Biochemist: The target is a DUF736 domain-containing protein from Novosphingobium.

Target sequence: MNIGIIRMGERGALVGSIATIAVAMNFLLRPVQSSNPKAPRYEICTRNPAGVLVQVGALWEQTSKSTGECFLQGRIDDPSMARPLAVNAFRQDDGSYNIAWLRPQRRAAEPFGVPANDNRDFSVAA

Starting minibinder: SEFDKSDKEIENYMEIFLDIIDAFLAVDEKVMKSKDPKEKEELEKERARIYEMIEDFLEFIFKVEAEVERLKAAAQ

This is the structural model for those sequences.
């Protein structure tokens, strides 16, 4: 499900919006400068209803196993949310990203004696 | 401390920056909804102008942040 967009400027500025029934926000992606290889690539920064800057999430660079293309993956989370909003951002032909949400899928339980072990593949191609 | 003042100044710049981002995205929405080619062309020019402001402001903020980090390192 497409829930938003990220625009990329010629000098690399990343700004965008997300809209769901419960979340509507404009945001900036702030680059993270860290030597830790597990650090996120971007922090998601937005304004709360009082106009105050808040950090509400992070994005990591990932590589699609099915296409080999890079995409962004992460979550939006805040104490006012019942649970995190998991998001993927996929590059479009025009240089923007579409922000996608996929409802978590449960693997169907196997017959008795076969463990249900499902590592969700976040490299789903658009 | 001295860094508290700098952090507050960066926060103020970020609030102005978010206003510019809001303006950009509002115009971008108008571009996507416009069905009049002449109106769309003018909106696209305005969108590009605001995005240049975003790029300029972001570059400025990064320069300020880099200077603050340099001063923190020098103060160790």
């Amino acid at each position: 499900m497409n829930i938003g967009i990220i625009r990329m400027g010629e000098r690399g500025a990343l700004v965008g919006s997300i809209a769901t029934i419960a979340v509507a926000m404009n945001f900036l992606l702030r680059p993270v400068q860290s030597s830790n290889p597990k650090a996120p690539r971007y922090e998601i920064c937005t304004r709360n209803p009082a106009g105050v800057l808040v950090q509400v999430g992070a994005l990591w660079e990932q590589t699609s196993k099915s296409t080999g293309e890079c995409f962004l993956q992460g979550r939006i989370d805040d104490p006012s949310m019942a649970r995190p909003l998991a998001v993927n951002a996929f590059r479009q032909d025009d240089g923007s990203y579409n922000i996608a949400w996929l409802r978590p899928q449960r693997r169907a339980a196997e017959p008795f004696g076969v463990p249900a072990n499902d590592n969700r593949d976040f490299s789903v191609a658009a | 401390s001295e860094f508290d003042k700098s952090d507050k100044e960066i926060e103020n710049y970020m609030e102005i920056f978010l206003d510019i981002i809001d303006a950009f995205l509002a115009v971008d929405e108008k571009v996507m909804k416009s069905k009049d080619p002449k109106e769309k062309e003018e909106l696209e020019k305005e969108r590009a102008r605001i995005y240049e402001m975003i790029e300029d402001f972001l570059e400025f903020i990064f320069k300020v942040e880099a200077e603050v980090e340099r001063l923190k390192a020098a103060a160790q």

Structural biologist: All structures and changes in binding discussed here are computed predictions, not laboratory measurements.

Biochemist: What does D22N do, in the binder's first helix?

Structural biologist: It is expected to give a much weaker binder. Asp22 forms a salt bridge with target Arg47 and a hydrogen bond to target Asn26. With asparagine, the binder cannot be placed reliably, so the new contacts are unknown. An amide can still hydrogen bond, which points to the missing charge as the likely problem.

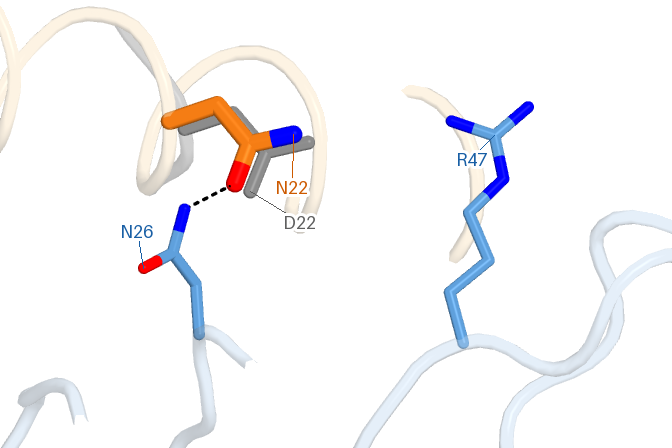
D22N beside target Asn26 and Arg47, with the old side chain in gray, the new one in orange and target residues in blue. Dashes in these pictures mark polar contacts in a single prediction; some don't hold up in repeat predictions, and the text doesn't count them.

Biochemist: And F24I, in the same helix?

Structural biologist: That variant is expected to be a weaker binder than the start. Phe24 rests against target Arg7 and Val15. The shorter, branched isoleucine may not cover that surface as a flat ring does, though the predicted complex is too uncertain to show it.

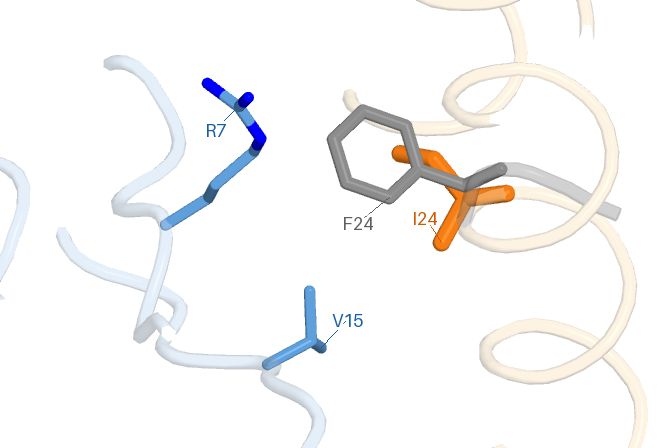
F24I with target Arg7 and Val15.

Biochemist: What about D56Q, in the second helix?

Structural biologist: A much weaker binder is expected. Asp56 pairs with target Arg11, and neutral glutamine cannot form that salt bridge. No dependable arrangement emerges for this variant, so I can only infer that the charge matters.

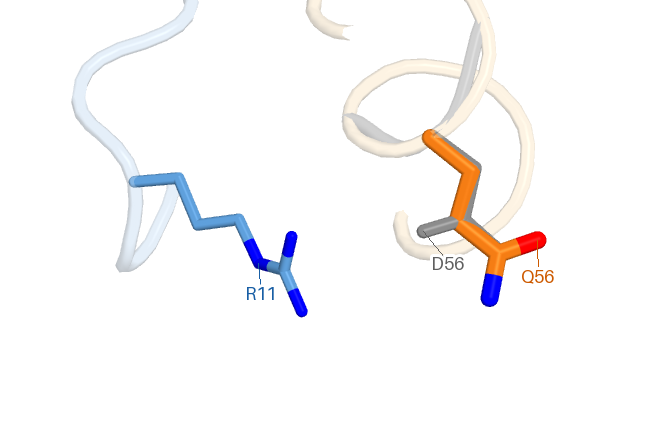
D56Q with target Arg11.

Biochemist: How does L25F fare, back in the first helix?

Structural biologist: It is expected to be a much stronger binder, and becomes the working design. Leu25 touches target Gly16 and Asn26, while phenylalanine also reaches Arg7, Val15 and Ser17. The ring may help here by covering more of the target's strands. Nearby contacts shift too: binder Glu55 gains a hydrogen bond to the backbone of target Gly12, binder Tyr51 loses one to target Met8, and binder Glu52 no longer sits near the like charge of target Glu10.

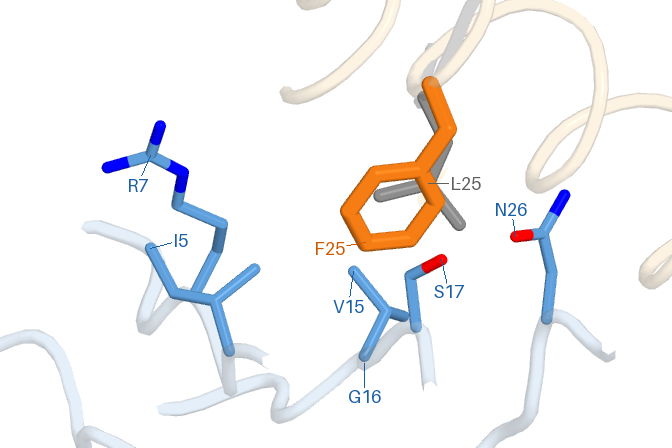
L25F with target Arg7, Val15, Gly16, Ser17 and Asn26.

Biochemist: What happens with M14Y, earlier in that helix?

Structural biologist: The expectation is a much stronger binder again, so Tyr14 joins Phe25 in the working design. Just before the change, Met14 contacts only target Leu53. Tyrosine spans target Leu28, Arg30 and Leu53, plausibly because a broad ring suits both leucines and the long arginine side chain. Binder Leu18 also picks up target Phe27 and Leu28, and binder Ile54 meets target Val15.

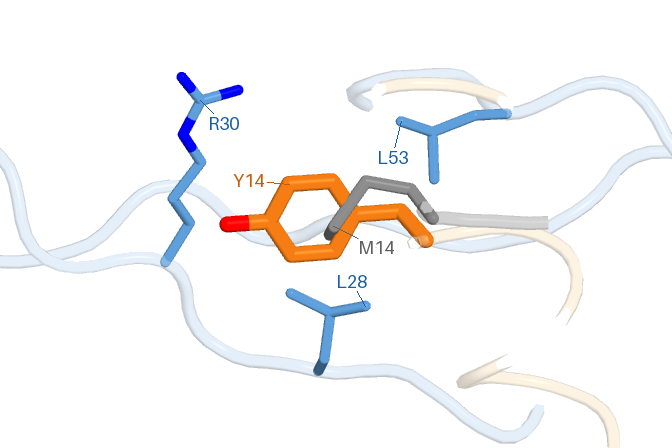
M14Y with target Leu28, Arg30 and Leu53.

Biochemist: And L18D, one turn along?

Structural biologist: This one is expected to be a much weaker binder. Leu18 nestles against target Phe27, Leu28, Thr46 and Arg47. Aspartate trades that packing for a hydrogen bond to target Asn26 and a salt bridge with Arg47, while binder Glu15 loses its hold on target Val52 and Leu53. The new polar contacts probably cannot repay the lost packing and the cost of partly burying a charge.

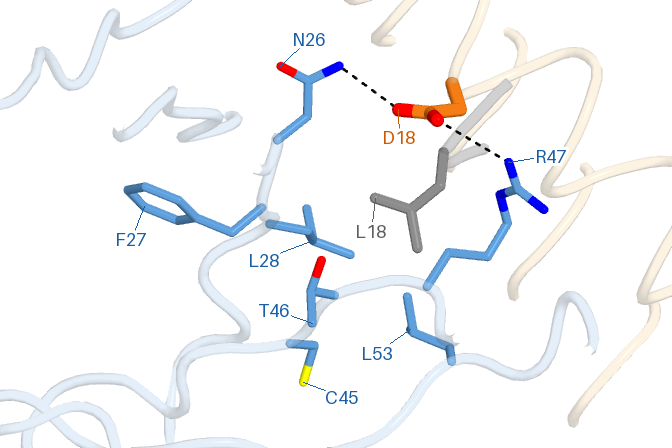
L18D with target Asn26, Phe27, Leu28, Thr46, Arg47 and Leu53.

Biochemist: What does E52N do in the second helix?

Structural biologist: It is expected to make a weaker binder. The binder's backbone here still hydrogen bonds to target Arg11, but the side chain's salt bridge to that arginine disappears, as does the contact of binder Ile54 with target Val15. Removing an acid near Arg11 is a plausible cause.

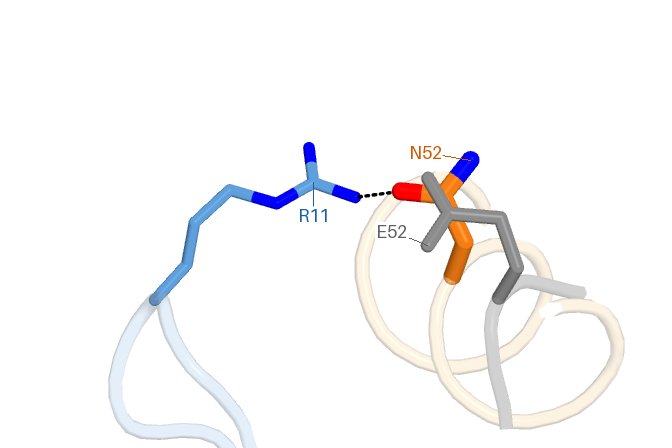
E52N with target Arg11.

Biochemist: How about E15T, in the first helix?

Structural biologist: Predicted binding is about the same, and Glu15 stays. Glutamate lies along target Gly51, Val52 and Leu53 and hydrogen bonds to the Leu53 backbone. Threonine keeps only the packing against Leu53 and the bond from its own backbone to target Arg47, so the longer reach seems dispensable.

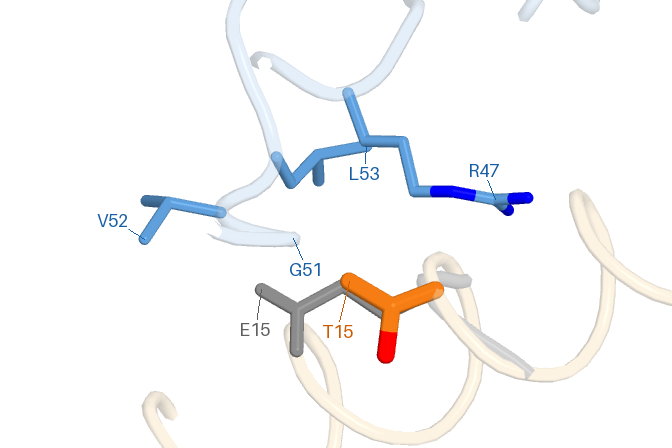
E15T with target Arg47, Gly51, Val52 and Leu53.

Biochemist: And E55D, in the second?

Structural biologist: It is expected to bind about equally well, so the working design keeps Glu55. The shorter aspartate gives up the salt bridge with target Arg11 and the packing against target Ala13. Both acids, however, hydrogen bond to the target backbone at Glu10, Arg11 and Ala13, which suggests that this grip on the loop matters more.

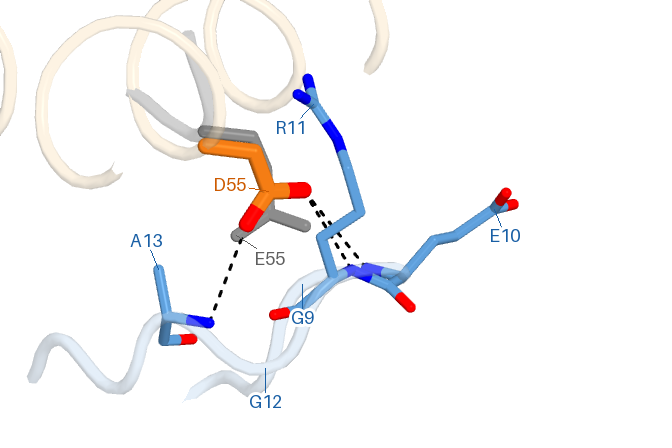
E55D with the target stretch from Gly9 to Ala13.

Biochemist: What comes of Y51L, a turn earlier?

Structural biologist: A weaker binder is expected. Tyr51 lies against target Arg7, Met8, Gly9 and Val15, and hydrogen bonds to the backbone of Arg7, Gly9 and Ala13. Leucine touches only Gly9, and binder Ile54 loses target Val15. The site appears to use both the ring and its hydroxyl, though this change cannot separate them.

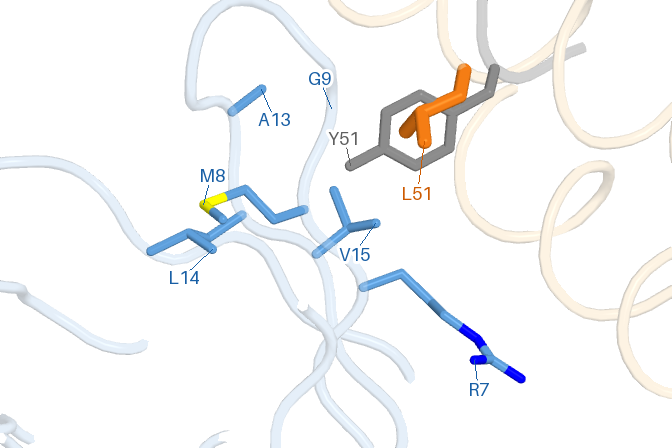
Y51L with target Arg7, Met8, Gly9, Ala13 and Val15.

Biochemist: Returning to position 55, what about E55H?

Structural biologist: That is expected to be a much weaker binder. Histidine still sits against target Gly9, Arg11 and Ala13, but makes neither the salt bridge nor the hydrogen bonds to the target backbone. Binder Tyr51 also loses its bond to target Arg7. Since aspartate manages without the salt bridge, the lost hydrogen bonds are the likelier explanation: a carboxylate is well suited to accepting them from backbone NH groups.

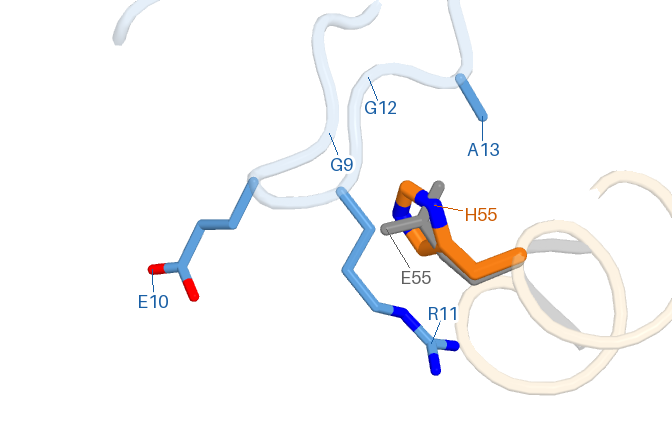
E55H with target residues Gly9 through Ala13.

Biochemist: And E52Y?

Structural biologist: The variant is expected to be a weaker binder. Tyrosine adds a hydrogen bond to target Glu10 and retains the backbone bond to target Arg11. As with asparagine, though, the salt bridge goes and binder Ile54 parts from target Val15. The new bond apparently does not compensate.

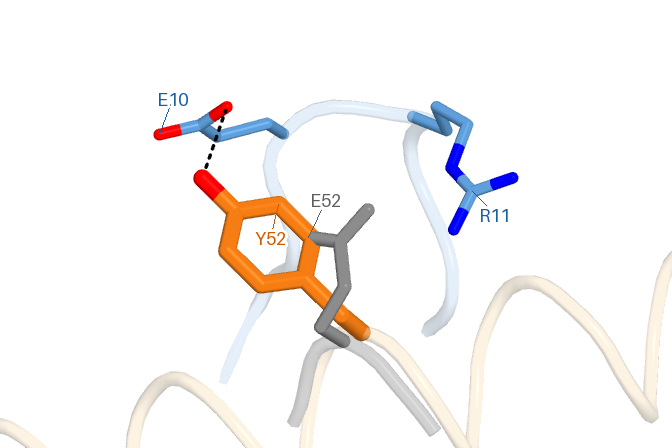
E52Y with target Glu10 and Arg11.

Biochemist: What does F17L do in the first helix?

Structural biologist: It is expected to yield a stronger binder, and Leu17 enters the working design. Either side chain contacts target Leu28. Binder Leu58 now touches that leucine while binder Leu18 leaves it, and binder Ile54 loses target Val15. The smaller residue may let the helices settle differently, but the contacts do not clearly explain the gain.

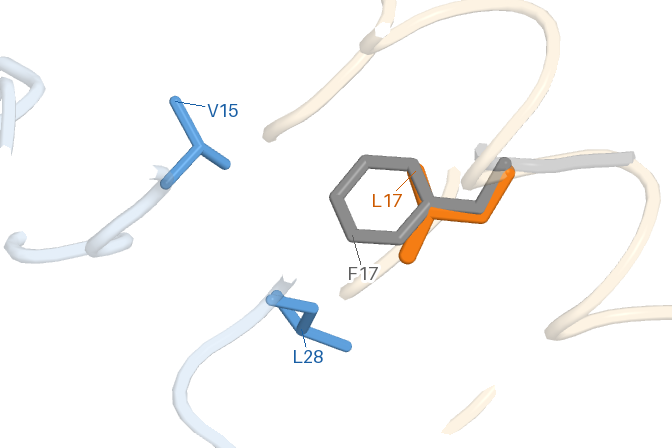
F17L with target Val15 and Leu28.

Biochemist: What about F25L, which restores the starting residue?

Structural biologist: Little change in binding is expected, and Phe25 stays. Leucine again contacts only target Gly16 and Asn26, giving up Arg7, Val15 and Ser17. The ring's earlier advantage thus seems to depend on context, perhaps mattering less with binder Tyr14 and Leu17 present. Its contacts alone do not explain the difference.

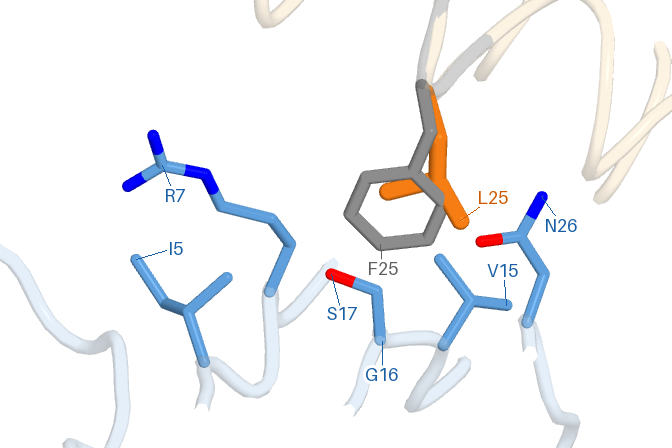
F25L with target Arg7, Val15, Gly16, Ser17 and Asn26.

Biochemist: How does I21W fare, in the same helix?

Structural biologist: It is expected to be a much weaker binder. Ile21 fits against target Val15 and Leu28, a nonpolar patch on the strands. Tryptophan is probably too bulky there, although the prediction gives no trustworthy placement in which to check for crowding.

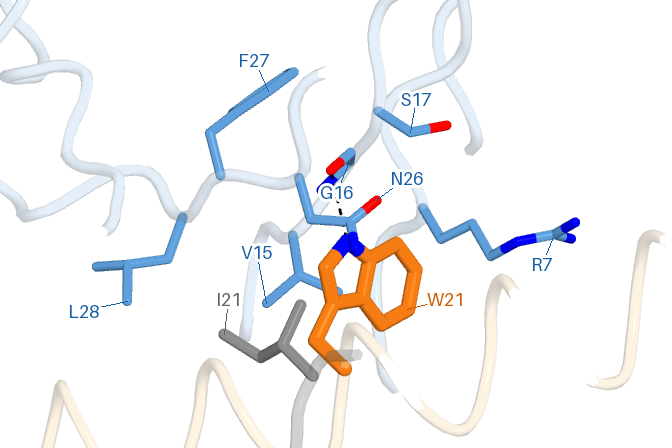
I21W with target residues including Val15, Gly16, Asn26 and Leu28.

Biochemist: And F24Y?

Structural biologist: A comparable binder is expected, so Phe24 remains. Tyrosine preserves the contacts with target Arg7 and Val15, though binder Glu55 loses its bond to the backbone of target Glu10. Taken with the isoleucine variant, this suggests a preference for an aromatic ring.

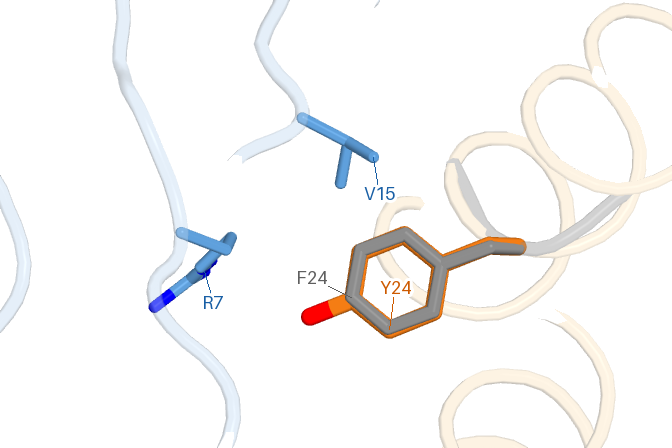
F24Y with target Arg7 and Val15.

Biochemist: What happens with D19Q, also in the first helix?

Structural biologist: Binding is expected to stay about level, and Asp19 is kept. Its salt bridge with target Arg47 dwindles to a glancing contact with glutamine, while binder Leu18 gains target Cys45. Binder Asp22 pairs with the same arginine and seems to be the more important partner.

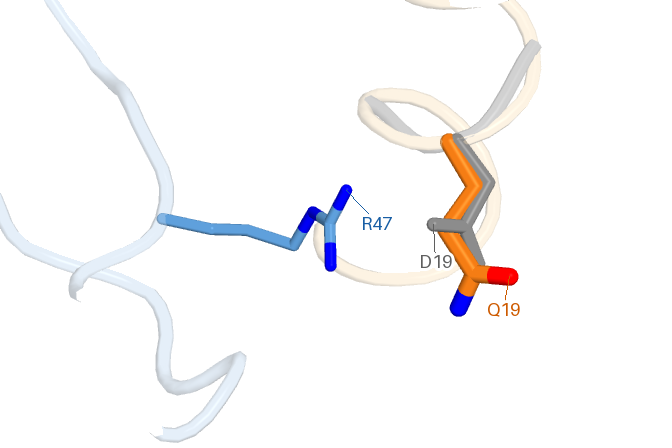
D19Q with target Arg47.

Biochemist: And E59W, in the second helix?

Structural biologist: It is expected to be neither stronger nor weaker, and is not carried forward. Glu59 forms a salt bridge with target Arg11, whereas tryptophan finds no consistent partner on the target. The binder's other acids around Arg11 may make this one redundant.

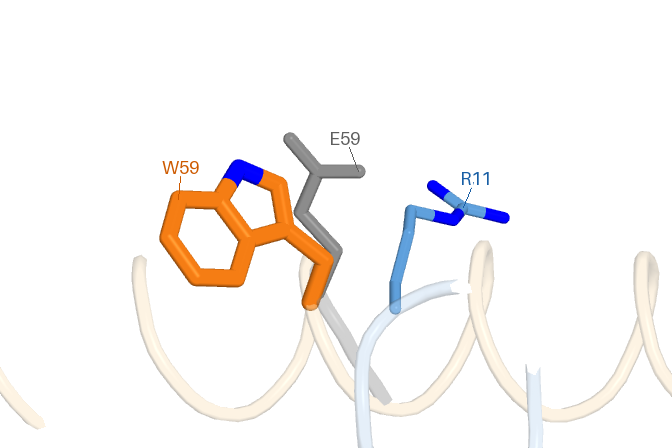
E59W with target Arg11.

Biochemist: Which design comes out best overall?

Structural biologist: The one carrying M14Y/F17L/L25F. It is expected to be a much stronger binder than the start, and its interface is predicted with confidence.

Final sequence: SEFDKSDKEIENYYEILLDIIDAFFAVDEKVMKSKDPKEKEELEKERARIYEMIEDFLEFIFKVEAEVERLKAAAQ

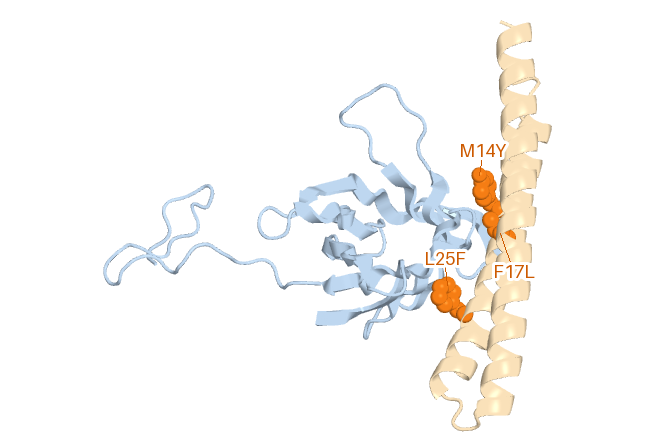
The final complex, with the target in pale blue, the binder in pale orange and the side chains changed by M14Y/F17L/L25F as orange spheres.

Biochemist: So what does this target want from a binder?

Structural biologist: The predictions favor a largely nonpolar face on the first helix, laid across target Val15, Leu28 and their neighbors. On the binder, that means tyrosine at 14, aliphatic side chains at 17, 18 and 21, and an aromatic ring at 24. Phenylalanine suits 25, though leucine does about as well in the final setting.

They also favor specific polar anchors: binder Asp22 for target Asn26 and Arg47, binder Tyr51 and either acid at 55 for the backbone in and around the target's Glu10 and Arg11 loop, and acids at 52 and 56 near Arg11. The reason for Glu52 is less certain, since its salt bridge is absent from the final model.

Binder positions 15, 19 and 59 tolerate the changes tried, so a modelled salt bridge or hydrogen bond is not always needed. The predictions argue against neutralizing 22, 52 or 56, placing an acid at 18, putting histidine at 55 or tryptophan at 21, and replacing the rings at 24 or 51 with aliphatic side chains.